# Mutating a nanobody against a DUF6894 domain-containing protein

The target is a DUF6894 domain-containing protein from Alphaproteobacteria.

Target sequence: MPTFYFHVRDGDRMVEDPDGAELPDLAAARDKAATAVRQAVSRPLSAGRDLGRRRFEIADERGRLLAEVTFRDVFSLR

Starting nanobody, numbered sequentially along the chain: QVQLQESGGGLVQAGGSLRLSCAASRSLDDFHRVNWYRQPPGMQRELVATINSDGYTTYADSVKGRFTISRDRARNTVYLQMNSLKPEDTGVYYCNARGIDVGGLRRLDYWGQGTQVTVSS

Every structure and outcome here is computed rather than measured, and each design is judged on its predicted interface.

## Round 1: D30V and R107L

The binder's D30, in CDR1, forms a salt bridge with target R43, while R107, in CDR3, hydrogen-bonds to the backbone of target E16. The variant ranks lower than its parent, the starting design, and cannot be placed confidently on the target. Neither hydrophobic replacement can make those polar bonds, and either loss could be responsible.

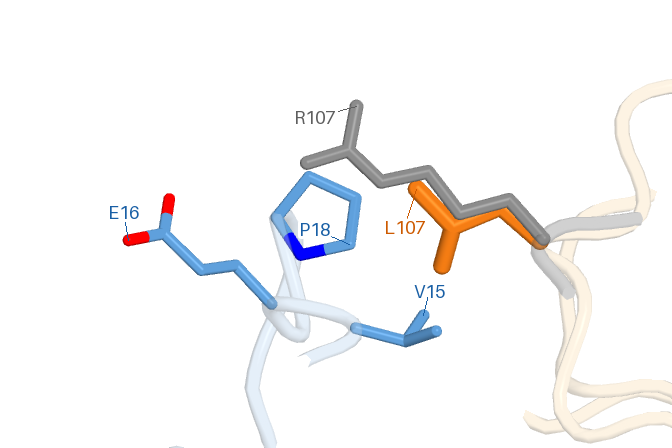
R107L, laid onto the parent's pose near target V15, E16 and P18, with the old side chain gray, the new one orange and target residues blue. Each close-up shows one of several predicted models, with close polar atoms joined by dashes; the text follows the consensus of the predictions, so the two can differ.

## Round 2: Y56G, R98T, G103Y and R107Y

Y56, in CDR2, rests against target M1 and E22. In CDR3, R98 pairs with target D19, G103 bonds through its backbone to target R49 and R54, and R107 reaches target E16. Predicted binding is weaker, so the parent stays. With no reliable pose, the blame cannot be divided among the mutations.

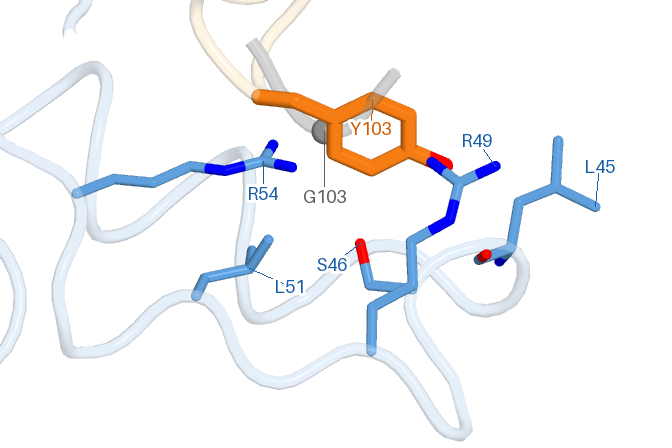
G103Y, laid onto the parent's pose near target L45, S46, R49, L51 and R54.

## Round 3: G103V

G103 offers only backbone hydrogen bonds to target R49 and R54. With valine here, the design ranks higher and becomes the parent. V103 keeps those bonds and packs against target A40, S46 and R49, although neighboring V102 loses A40. A compact hydrophobic side chain probably fills space that glycine leaves empty.

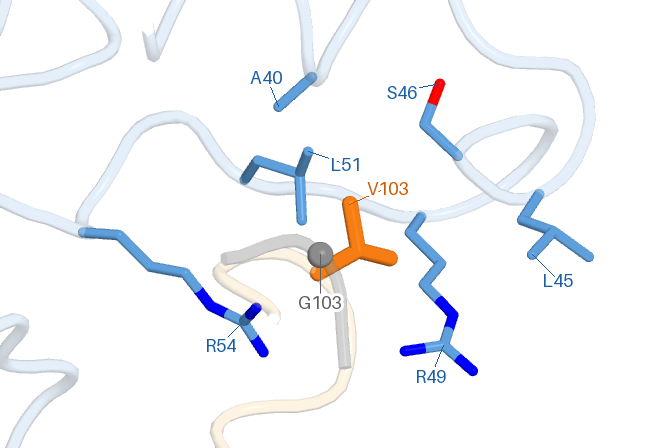
G103V beside target A40, L45, S46, R49, L51 and R54.

## Round 4: D30L, R33Y, R98Q and R106F

D30 forms a salt bridge with target R43, R33 and R98 both pair with target D19, and R106 only grazes target V15. This variant scores far below the parent and has no dependable pose. Stripping the charges that complement the target is a plausible cause, though no mutation is isolated.

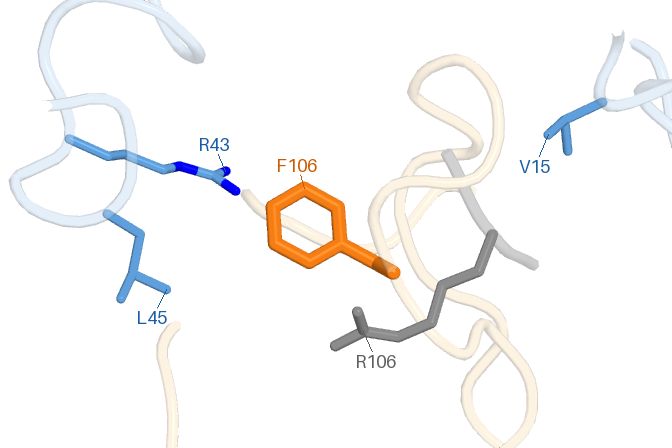
R106F, laid onto the parent's pose near target V15, R43 and L45.

## Round 5: R26Y and V102L

R26, in CDR1, sits near the like-charged target R43. V102, in CDR3, packs against target F56 and F71 and bonds through its backbone to target R54. The ranking is essentially unchanged, and the parent stays.

Y26 makes no lasting contact. L102 additionally reaches target V8, A36 and A40, while binder R107 loses target P18. Broader packing does not guarantee a gain.

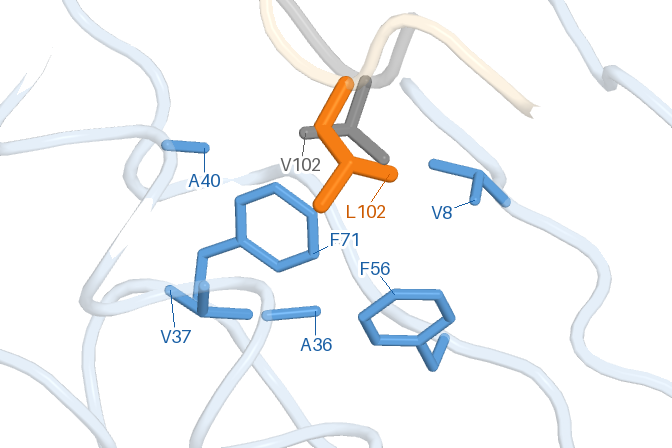
V102L among target V8, A36, V37, A40, F56 and F71.

## Round 6: F31N, D54T, V102L and G104E

F31, in CDR1, has no steady partner, and D54, in CDR2, brushes target L23 and K32. V102 lies against target F56 and F71, while G104 hardly meets target R13, R49 and R54. The modelled interaction gets stronger, and all four mutations carry forward.

N31 hydrogen-bonds to target K32, T54 packs against target L23 and K32, and L102 again reaches deeper into the hydrophobic patch. E104 lies on target L45 and forms a salt bridge with R49. Elsewhere, binder D30, N52 and D101 gain polar bonds to target K32, E22 and R43, respectively. The credit belongs to the combination.

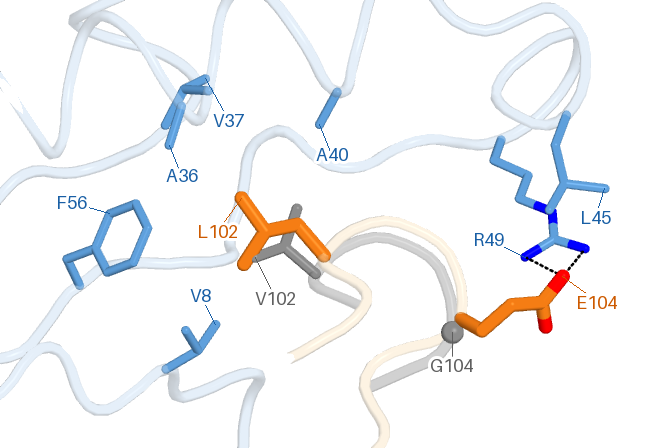
V102L and G104E with target V8, A36, V37, A40, L45, R49 and F56.

## Round 7: L105W

L105, in CDR3, packs against target V8, D10, R13, V15 and R54, with a backbone hydrogen bond to R13. Predicted binding is much weaker, and the parent stays.

W105 also touches target R9 and M14, but the backbone bond disappears, as do the bonds from binder D30 to target K32 and binder N52 to target E22. The bulky ring may shift the whole nanobody.

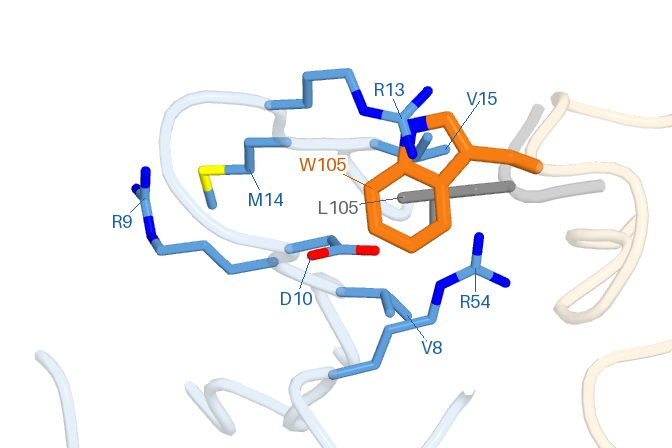
L105W against target V8, R9, D10, R13, M14, V15 and R54.

## Round 8: N52F and E104Y

N52, in CDR2, hydrogen-bonds to target E22, and E104 contacts target L45 and R49. The pair scores below the parent and is dropped.

F52 touches target A21 instead. Y104 still packs against L45 and R49 and gains a backbone bond to target R13, but cannot form the salt bridge. Binder V103 also loses its bond to R49. The aromatic packing apparently fails to repay the lost polar interactions.

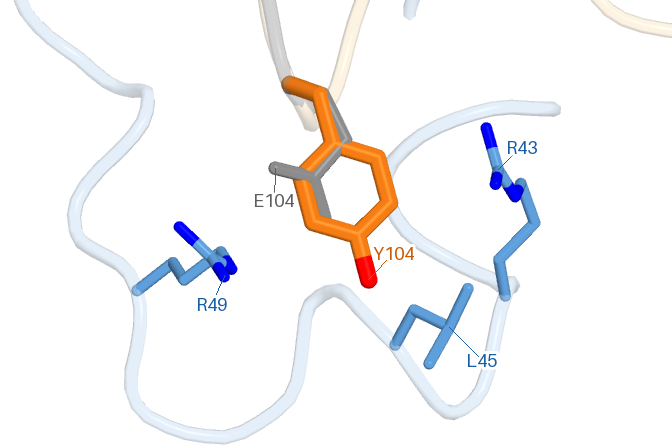
E104Y near target R43, L45 and R49.

## Round 9: V103D

V103 nestles among target A40, R43, L45, S46 and R49. The aspartate variant ranks lower, leaving the parent in place. D103 retains the backbone bonds to target R49 and R54, but loses the packing and forms no salt bridge. Despite the nearby arginines, this site seems to favor a nonpolar side chain.

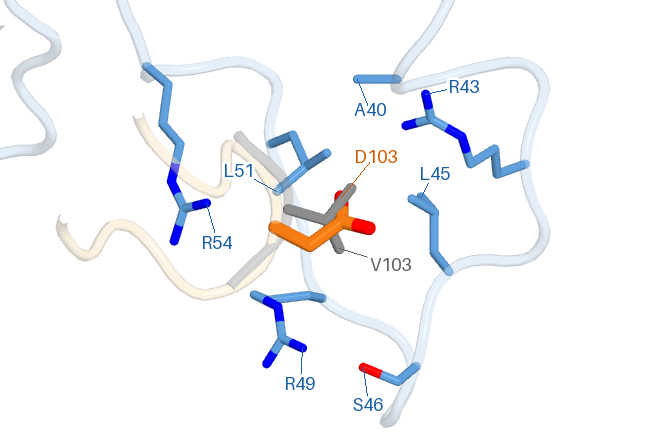
V103D among target A40, R43, L45, S46, R49, L51 and R54.

## Round 10: Y56R and L108Y

Y56 leans on target E22, while L108, in CDR3, has no regular target contact. The variant scores about level with the parent, which stays. R56 packs against E22 without forming a salt bridge, and Y108 finds no partner. Placing opposite charges close together does not ensure that they pair.

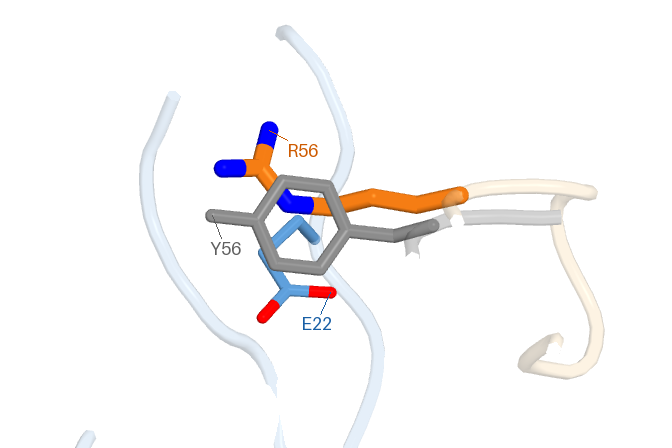
Y56R beside target E22.

## Round 11: N52Q and L105T

N52 hydrogen-bonds to target E22, and L105 covers target V8, D10, R13, V15 and R54. Predicted binding is stronger, and this design becomes the parent.

Q52 packs against target A21 and E22 and bonds to the E22 backbone, probably thanks to its extra length. T105 covers less surface, but keeps the backbone bond to target R13 and adds a hydrogen bond to R54. Binder D30 and Y56 also gain packing against target Q39 and M1, respectively.

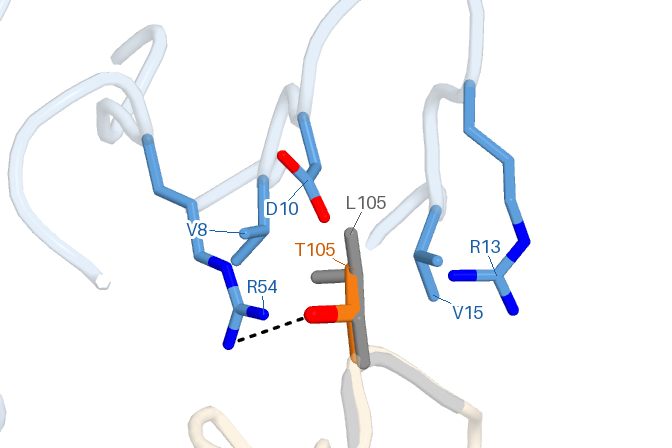
L105T with target V8, D10, R13, V15 and R54.

## Round 12: Q52N

Q52, which holds target A21 and E22, reverts to asparagine while T105 remains. The design ranks far lower, so glutamine stays.

N52 scarcely reaches either partner, and binder R33 loses its bonds to the backbone of target D19 and G20. Glutamine's extra methylene appears to help seat this region, at least when T105 is present.

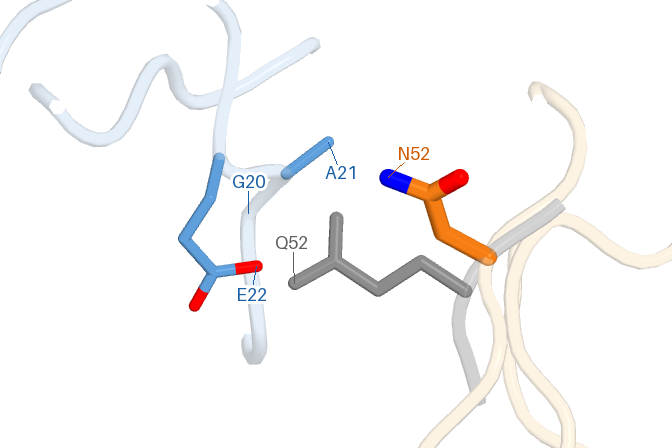
Q52N near target G20, A21 and E22.

## Round 13: Y56I

Y56 lies against target M1 and E22. The modelled interaction is about as strong with isoleucine, and the parent is retained. I56 keeps E22 but lets go of M1, while binder Q52 and S53 gain hydrogen bonds to target E22 and K32. The aromatic ring seems dispensable.

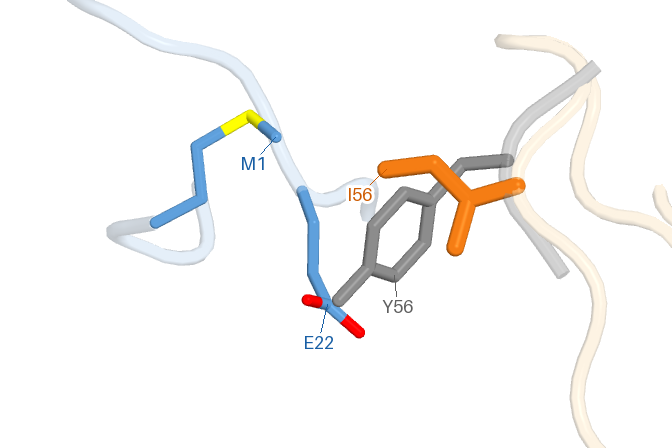
Y56I near target M1 and E22.

## Round 14: T54V

T54 packs against target L23 and K32. Valine scores below threonine and is not kept.

V54 touches only K32. Binder Y56 moves from target E22 to L23 and P24, and binder R33 loses its bond to the target D19 backbone. Because the two side chains are similar in shape, threonine's hydroxyl probably matters, although the contacts show no hydrogen bond from it to the target.

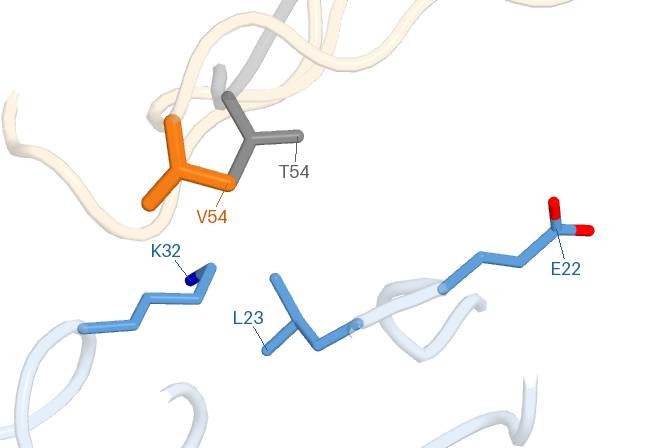
T54V with target E22, L23 and K32.

## Round 15: D30G, Q52N, V103L and T105L

D30 packs against target T35 and Q39, with backbone hydrogen bonds to K32 and Q39. Q52 holds target A21 and E22, V103 sits between target A40 and R49, and T105 bonds to target R13 and R54. The modelled interaction gets much weaker, and the parent stays.

G30 keeps only the Q39 bond, and N52 again falls short. L103 adds target L51 and L105 regains target V8 and V15, but binder D101 loses its salt bridge with target R43. Q52N is costly even alone, so the leucines cannot be judged separately.

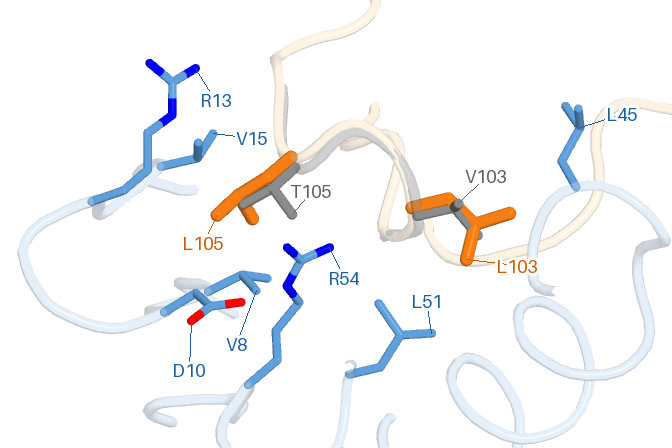
V103L and T105L with target V8, D10, R13, V15, L45, L51 and R54.

## Round 16: R33L, S53R, L102Y and V103T

R33 bonds to the backbone of target D19 and G20, and S53, in CDR2, skims target K32. L102 fills the patch around target F56 and F71, with V103 alongside on target A40 and L45. The variant ranks far below the parent and yields no trustworthy pose. Lost hydrogen bonds, charge repulsion near K32 or disturbed hydrophobic packing could each contribute.

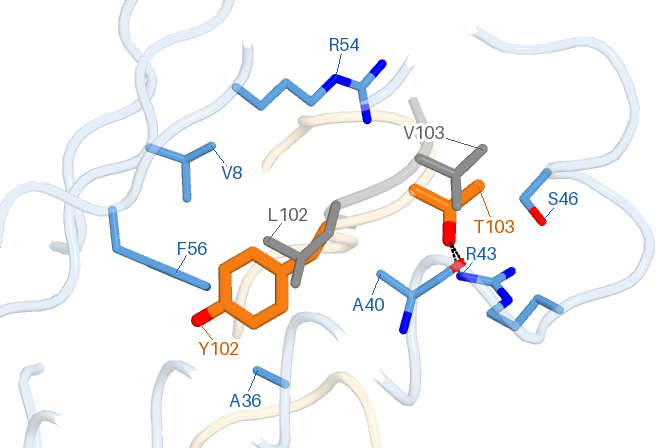
V103T and L102Y with target V8, A36, A40, R43, S46, R54 and F56.

## Round 17: D30G and T54V

D30 contacts target K32, T35 and Q39, and T54 rests on target L23 and K32. Predicted binding is weaker, and neither mutation is kept. G30 retains only its backbone bond to Q39, and V54 again loses L23. Since T54V alone also ranks lower, glycine's own cost is unclear.

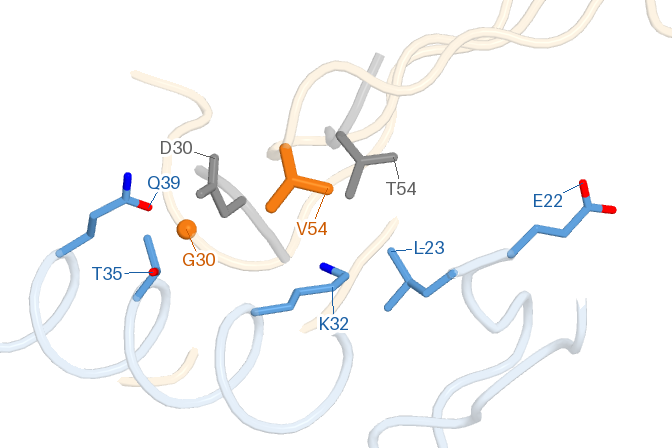
D30G and T54V with target E22, L23, K32, T35 and Q39.

## What this target wants from a binder

The best design comes from round 11 and carries F31N, N52Q, D54T, V102L, G103V, G104E and L105T. It ranks far higher than the start, with moderate confidence in its predicted interface.

Final sequence: QVQLQESGGGLVQAGGSLRLSCAASRSLDDNHRVNWYRQPPGMQRELVATIQSTGYTTYADSVKGRFTISRDRARNTVYLQMNSLKPEDTGVYYCNARGIDLVETRRLDYWGQGTQVTVSS

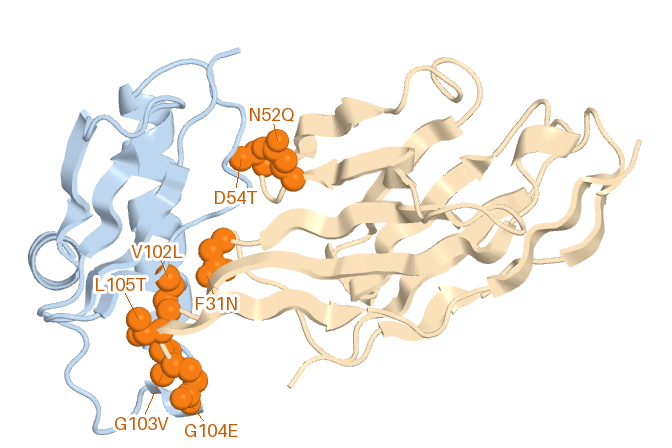
The final complex, with the target pale blue, the binder pale orange and side chains that differ from the start as orange spheres.

The predictions favor a hydrophobic CDR3 tip. Binder L102 sits among target V8, A36, A40, F56 and F71, with I100 nearby on target V8 and V15. Valine at binder position 103 has the clearest support, outranking both glycine and aspartate.

Polar contacts surround that tip, though most are not tested singly. Binder D101 and E104 pair with target R43 and R49, T105 bonds to target R13 and R54, and R107 reaches target E16. Binder R33 and R98 engage target D19, while D30 lies against the target helix at T35 and Q39.

In CDR2, the predictions favor glutamine at 52, long enough to reach the target E22 backbone, and threonine at 54, against target L23 and K32. Position 56 appears tolerant. They disfavor tryptophan at 105, aspartate at 103, valine at 54, shortening Q52, and combinations that trade away charged contacts for hydrophobic bulk.